The binder covers a patch of its target where strands, helices and loops meet, a mixture of hydrophobic, aromatic and polar side chains. The target is a LytR/AlgR family response regulator transcription factor from Weeksellaceae, possibly just one domain of it, and the binder is a 77-residue minibinder.

Target sequence: MHNGYDEIIYIEAQGDYLKIVTKAGSYITLATLKSMENALVKTKLIKVQRSFIINTSFVRAINGNMIELDNGKSISISVNKKEELFRFLGLKQ

Starting binder: NEALSKEDKAYVEAIKLKFKRNPDWVKKNRKNLILIFKSLKGKSPKAVYRAISQYMLAQGELKLIQEFYDLYKEAKQ

Predicted starting complex, target first:
């Protein structure tokens, strides 16, 4: 039984809730971004700023400090996370 | 205030329905669910609901989390 994490495009913190956006749609659940980050250790999903975790499998392009995802969503990445993202994607800086 | 809000009633109902409809899941997770309830004794229904949601999330059970949120939405309407 797979856990479905591969289907997540990104996760956004919205107050007390997380919005989880998947290929099939989105939903909202009561959880903290920290609890999600802990559950996603050793996955392809990484936190790129305080409110966003992205699935690196869905990165379409990176322009400067902006990440564009396959669904058209654009998310800024903090400078100290950019090197981690490039390493995760197998890109050399 | 000791009176449960409409929202808190919905959290309680969602938890009850989840357990009623998923007895094998409850049996499989019995020890950890007991620890959750013990750690949150006296806390709000929202806090208990959140802990169960986060537990399912840690298990990688994304489909179960969706079902649990759907139960909350159903109970709140």

The target patch includes strand residues Tyr17, Ile20, Thr22 and Ser26 through Leu30; helix residues Tyr5, Glu7, Ser35, Met36 and Ala39; and loop residues Asn3, Gly4, Ile8, Asp16, Ala31 and Thr32.

All structures and binding outcomes here are computational predictions, and none has been measured. Each variant edits the incumbent, the best binder so far, and is compared with it. The first incumbent is the starting binder, which has no reliable modelled position on the target.

## Variant 1

Q: What does Y49M+G60I+L62R do, changing binder helix 3, helix 4 and the loop between them?

A: Predicted affinity decreases. The edits remove an aromatic ring, stiffen a flexible loop position and replace a hydrophobic side chain with a charged one. Neither binder docks convincingly, so contacts cannot explain the loss, and no single edit can be blamed. All are dropped.

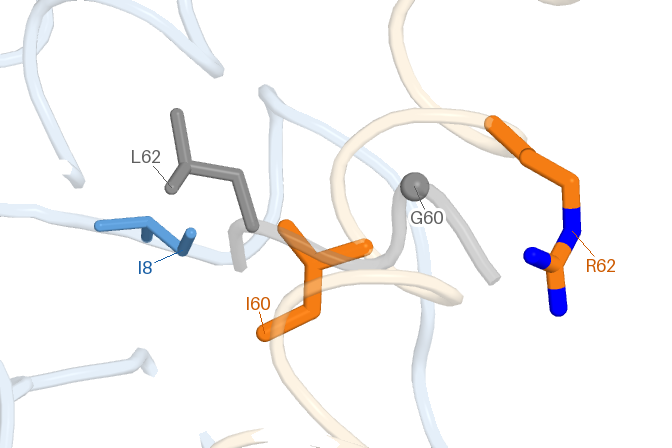
L62R and G60I near target Ile8, with the old binder laid onto the new pose, old side chains in gray, new ones in orange and target residues in blue. Only one of the repeated predictions is pictured each time, with dashes for its possible hydrogen bonds; a bond that most other predictions lack is treated as absent in the text.

## Variant 2

Q: How does G60L fare alone in that loop?

A: It is predicted to weaken binding and is not kept. Glycine permits backbone angles that leucine disfavors, which may matter in a turn, but the placement remains too uncertain to offer an explanation from contacts.

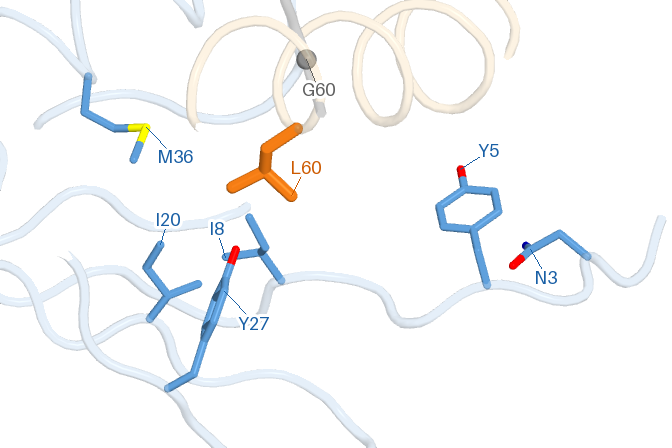
G60L with target Asn3, Tyr5, Ile8, Ile20, Tyr27 and Met36.

## Variant 3

Q: What follows from A58V in binder helix 3?

A: The variant is predicted to bind worse, so Ala58 stays. Valine's branching close to the backbone suits a helix less well than alanine does. That is only a possible cause, since there is still no dependable interface to inspect.

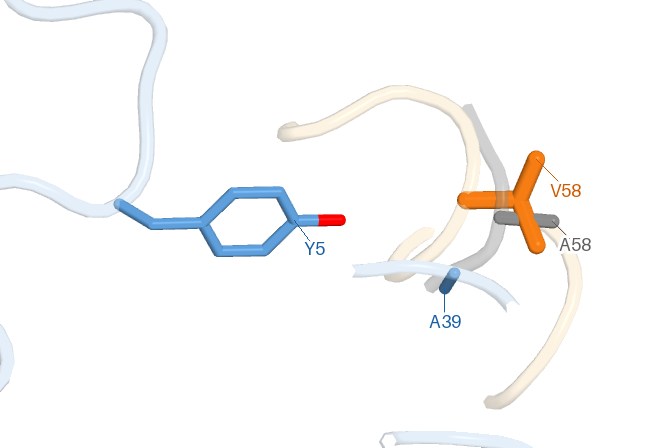
A58V with target Tyr5 and Ala39.

## Variant 4

Q: What about R50Y+A58V+Y69V, spanning binder helices 3 and 4?

A: Predicted affinity decreases, and the starting binder remains the incumbent. The set removes a positive charge and puts valines into both helices. A58V is unfavorable alone, but without a trustworthy pose the parts played by the other edits are unknown.

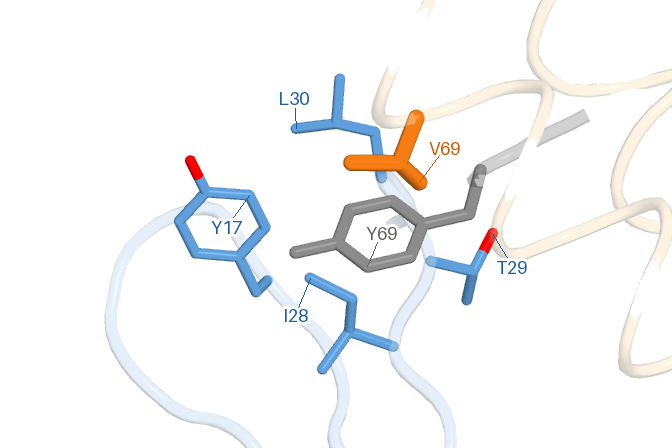
Y69V with target Tyr17, Ile28, Thr29 and Leu30.

## Variant 5

Q: What does L62F do in binder helix 4?

A: Predicted affinity increases greatly. The binder now takes a well-defined position, with Phe62 against target Glu7, Ile8, Ile20, Thr22 and Tyr27. A broad, rigid ring plausibly fills this partly hydrophobic, partly aromatic site more completely than leucine and so anchors the binder. This variant becomes the incumbent.

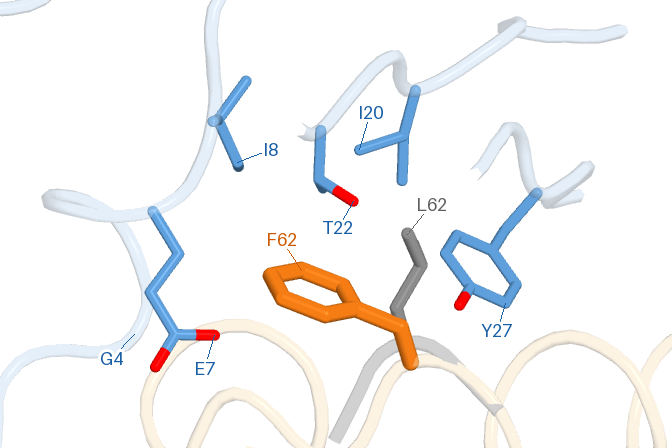
L62F with target Gly4, Glu7, Ile8, Ile20, Thr22 and Tyr27, the old binder laid onto the new pose.

## Variant 6

Q: How does E13K+Y49A+Q54E, in binder helices 1 and 3, compare?

A: It is predicted to strengthen binding, and all three edits are carried forward. Binder Tyr49 rests on target Leu30, which Ala49 only grazes. Binder Gln54 lies against target Met36 and hydrogen-bonds to the backbone of Ser35, whereas Glu54 bonds to Ser35 itself, whose hydroxyl suits a carboxylate. Position 13 has no lasting target contact with either charge.

Elsewhere, binder Arg50 gains contact with target Thr32, and binder Phe68 with target Leu30. The smaller residue at 49 may let its neighbors settle closer, but the edits' contributions cannot be separated.

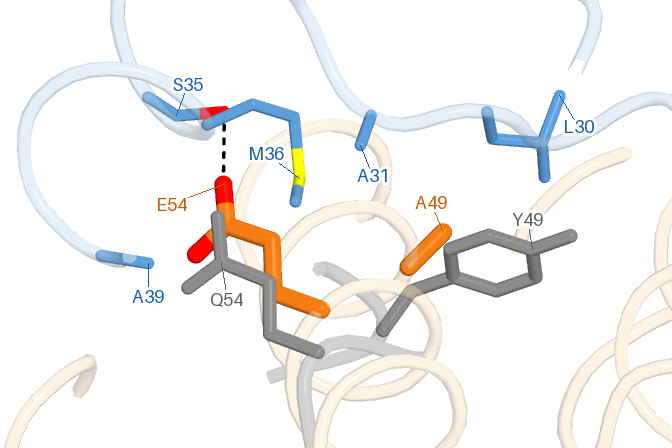
Q54E and Y49A with target Leu30, Ala31, Ser35, Met36 and Ala39.

## Variant 7

Q: What happens when Y69F removes a hydroxyl from binder helix 4?

A: Predicted affinity is essentially unchanged. Both rings lie against target Tyr17, Ile28 and Leu30, suggesting that in this pose the ring does the packing and the hydroxyl adds little. The incumbent keeps Tyr69.

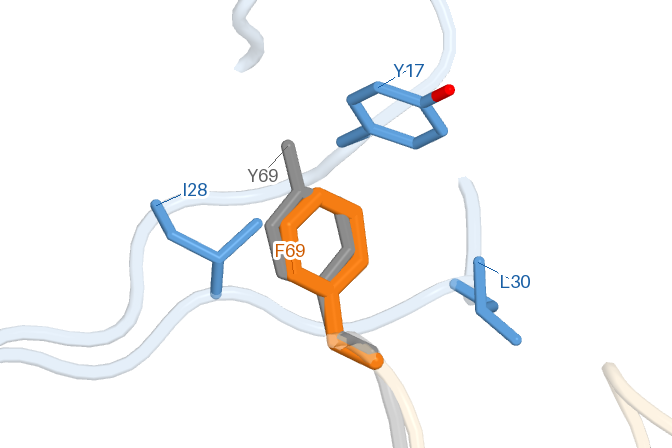
Y69F with target Tyr17, Ile28 and Leu30.

## Variant 8

Q: What is the effect of F62K+Q66R+Y69L, all in binder helix 4?

A: The variant is predicted to bind far worse and is discarded. In the incumbent, Phe62 occupies the site around target Ile8 and Ile20, and Tyr69 covers target Tyr17, Ile28 and Leu30. Binder Gln66 touches target Tyr27 and Ile28, hydrogen-bonding to the latter's backbone.

The variant has no reliable pose. Losing both rings while bringing positive charges to a largely nonpolar surface is a likely cause, though the blame cannot be divided among the edits.

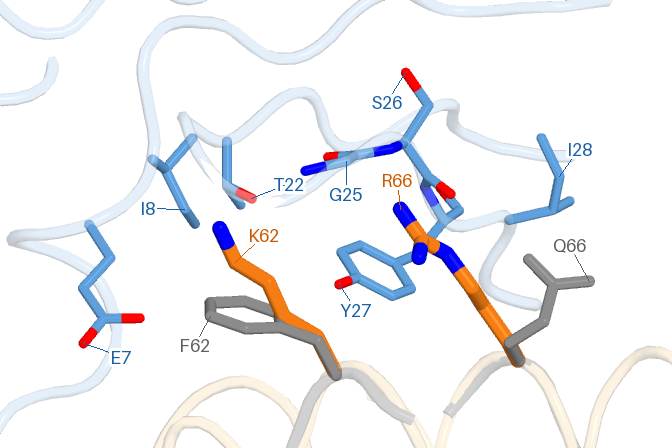
F62K and Q66R with target Glu7, Ile8, Thr22, Tyr27 and Ile28, the variant laid onto the earlier pose.

## Variant 9

Q: How does shortening a helix 4 side chain with I65A turn out?

A: Predicted affinity decreases sharply. Binder Ile65 sits against target Thr29, and with alanine the binder no longer docks with any certainty. The isoleucine's bulk may fill space at the interface, support the binder's own helix packing, or both. Ile65 is retained.

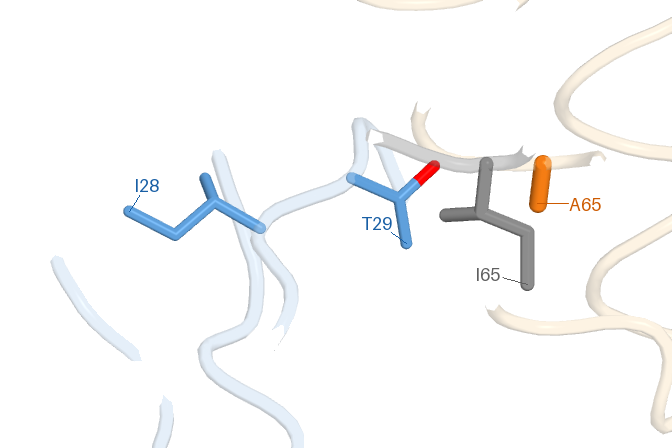
I65A with target Ile28 and Thr29.

## Variant 10

Q: What comes of K28E, a charge reversal in binder helix 2?

A: It is predicted to weaken binding greatly, and Lys28 stays. This lysine has no consistent contact with the target, yet the glutamate variant loses its defined pose. Direct contacts do not explain this; an effect on the binder's fold or charge balance is conceivable.

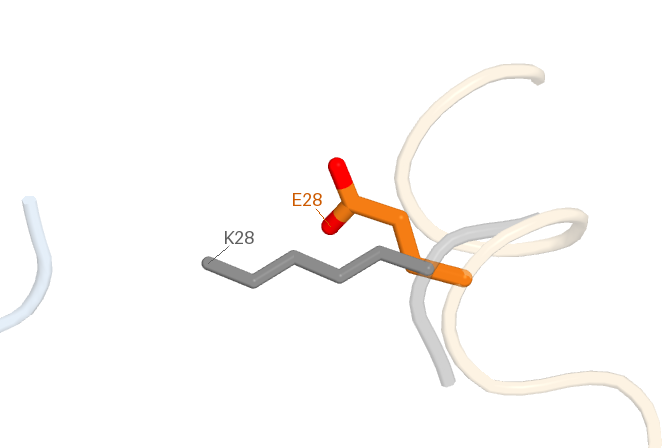
K28E, with no target residue close enough to draw.

## Variant 11

Q: What does F62L do, restoring the original residue in the current incumbent?

A: Predicted affinity decreases greatly. Binder Leu62 still reaches target Ile8 and Ile20 and adds Gly4, but gives up Glu7, Thr22 and Tyr27. The pose shifts: binder Leu57 leaves target Tyr5 and Ile8, and binder Arg50 leaves target Thr32.

Binder Tyr11 gains a hydrogen bond to target Tyr17, and binder Lys46 a salt bridge to target Asp16, but these evidently do not compensate. Hydrophobicity alone seems insufficient at 62 without the ring's reach, and Phe62 stays.

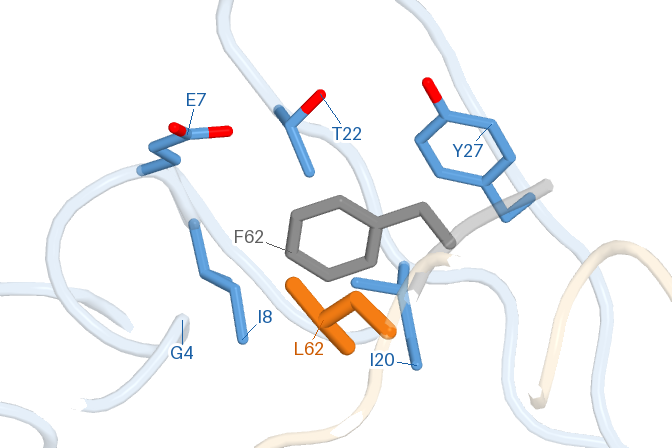
F62L with target Gly4, Glu7, Ile8, Ile20, Thr22 and Tyr27.

## Variant 12

Q: How does L57N in binder helix 3 fare?

A: The variant is predicted to bind much worse. Binder Leu57 nestles among target Tyr5, Ile8, Ile20 and Met36, while the asparagine variant has no dependable placement. A polar amide probably pays to shed its water here and finds few hydrogen-bond partners in return. The edit is dropped.

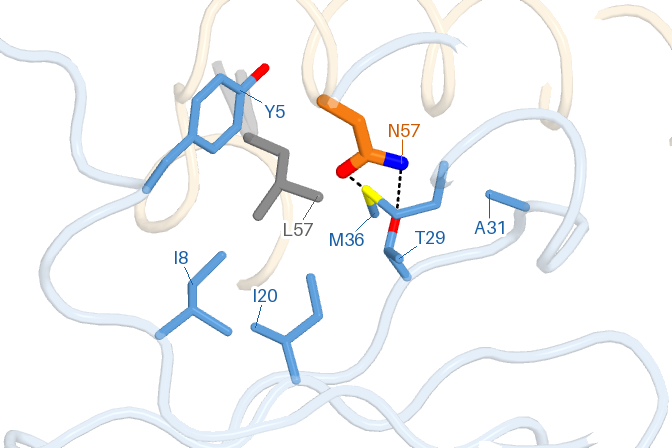
L57N with target Tyr5, Ile8, Ile20, Thr29, Ala31 and Met36.

## Variant 13

Q: What follows from Y11R in binder helix 1?

A: It is predicted to weaken binding severely, so Tyr11 remains. The tyrosine merely brushes target Leu30, yet with arginine the pose becomes uncertain. So light a contact hardly explains the loss; the ring may also support the binder's structure, or a charge may be unwelcome there.

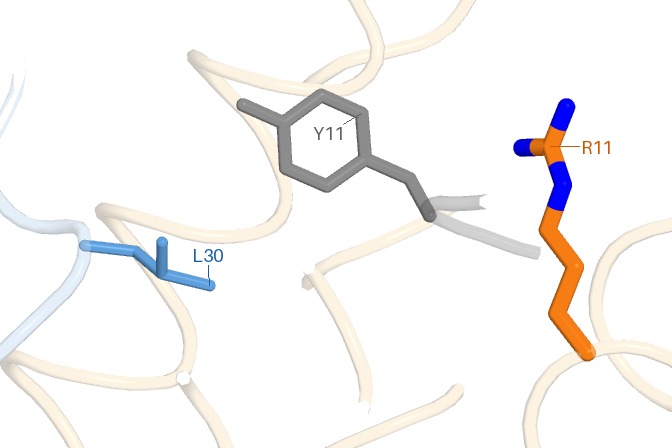
Y11R with target Leu30, the variant laid onto the earlier pose.

## Variant 14

Q: What does F62N do in binder helix 4?

A: Predicted affinity decreases steeply. The ring's packing from target Ile8 and Ile20 across to Tyr27 is gone, and no convincing pose takes its place. Asparagine is both smaller and more polar, consistent with a site that prefers a large nonpolar surface. The incumbent stands.

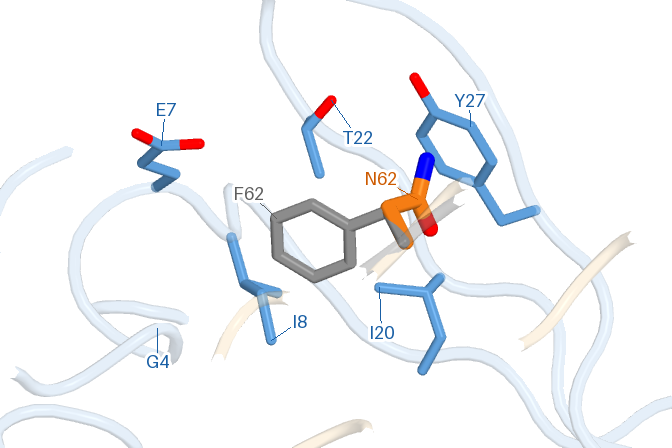
F62N with target Gly4, Glu7, Ile8, Ile20, Thr22 and Tyr27, the variant laid onto the earlier pose.

## Variant 15

Q: How does F19L in binder helix 1 compare?

A: The variant is predicted to bind better and becomes the incumbent. Neither side chain at 19 keeps contact with the target, but the pose shifts. Binder Asp8 now hydrogen-bonds to target Tyr17, while binder Tyr11 leans on that tyrosine and hydrogen-bonds to target Thr29. Binder Arg50 loses target Thr32, and binder Leu57 loses target Tyr5 and Ile8.

The benefit appears indirect, perhaps from repacking within the binder that presents helix 1 more favorably.

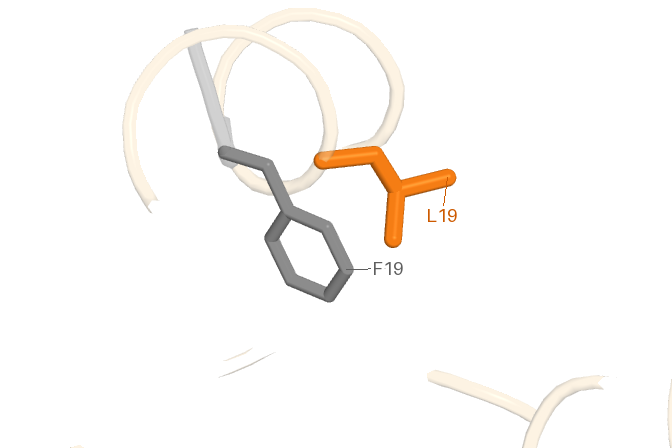
F19L, with no target residue close enough to draw.

## Variant 16

Q: What does Y69F do now that the binder carries Leu19?

A: Predicted affinity decreases greatly this time. Binder Tyr69 lies on target Tyr27 and Ile28, whereas Phe69 takes up the earlier contacts with Tyr17, Ile28 and Leu30. As the pose moves, binder Glu54 gains target Met36 and binder Leu57 gains target Tyr5 and Ile20. However, the helix 1 contacts just acquired by Asp8 and Tyr11 disappear.

The hydroxyl may favor the newer pose, although no hydrogen bond from it to the target accounts for this. An edit that is neutral in one background can be costly in another. Tyr69 is kept.

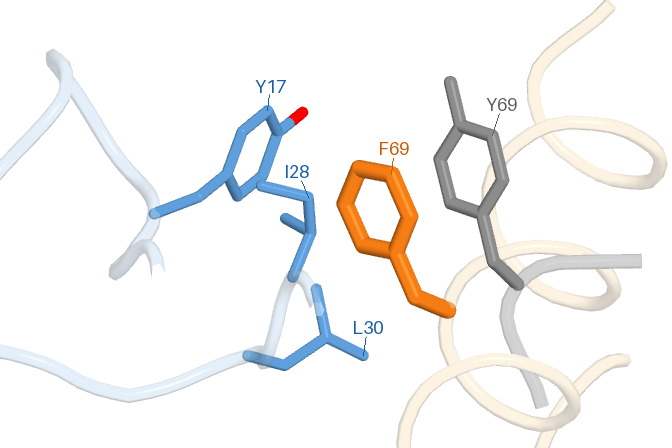
Y69F with target Tyr17, Ile28 and Leu30, the old binder laid onto the new pose.

## Variant 17

Q: What is the effect of Q59N in binder helix 3?

A: It is predicted to weaken binding and is not adopted. Neither amide touches the target consistently, so the contacts give no reason. Asparagine's lower helix propensity is one possibility.

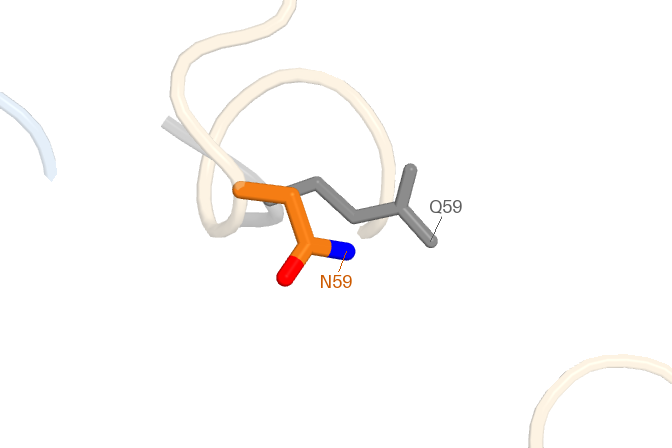
Q59N, with no target residue close enough to draw.

## The resulting design

The best design overall is variant 15, carrying E13K+F19L+Y49A+Q54E+L62F. It is predicted to bind far better than the starting binder and has a confidently modelled interface.

Final binder: NEALSKEDKAYVKAIKLKLKRNPDWVKKNRKNLILIFKSLKGKSPKAVARAISEYMLAQGEFKLIQEFYDLYKEAKQ

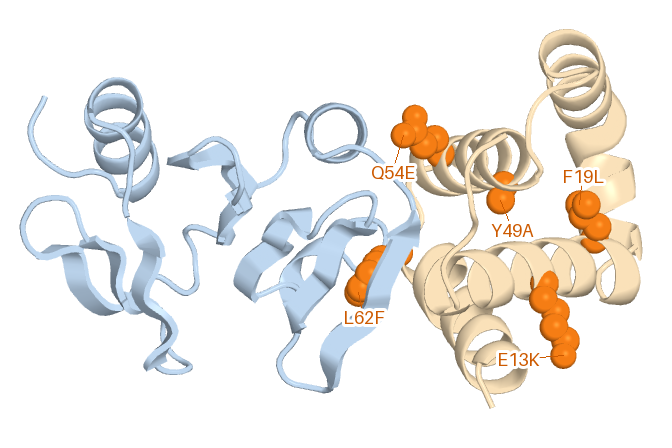
The whole final complex, with the target in pale blue, the binder in pale orange and side chains that differ from the start as orange spheres.

## What this target wants

Above all, the predictions favor an aromatic anchor at binder position 62. Phe62 packs against target Gly4, Tyr5, Glu7, Ile8, Ile20, Thr22 and Tyr27, with a backbone hydrogen bond to Asn3. They also favor hydrophobic bulk at binder Ile65 and Leu57, the latter finally resting on target Ser35, Met36 and Ala39.

Binder tyrosines cover the target's strands: Tyr11 on Tyr17, Thr29 and Leu30; Tyr69 on Tyr27 and Ile28; and Tyr72 on Ile28. Polar partners complete the modelled interface, though their individual worth is untested. Binder Lys46 and Arg50 form salt bridges with target Asp16. Hydrogen bonds join binder Asp8 to target Tyr17, Ser53 to target Thr29, Glu54 to target Ser35, and Gln66 to target Glu7 and Tyr27.

The predictions argue against smaller or polar residues at 62, asparagine at 57, alanine at 65, arginine at 11 and, once Leu19 is present, removing the Tyr69 hydroxyl. Positions without steady target contact matter too: leucine is favored over phenylalanine at 19, lysine over glutamate at 28, and glutamine over asparagine at 59.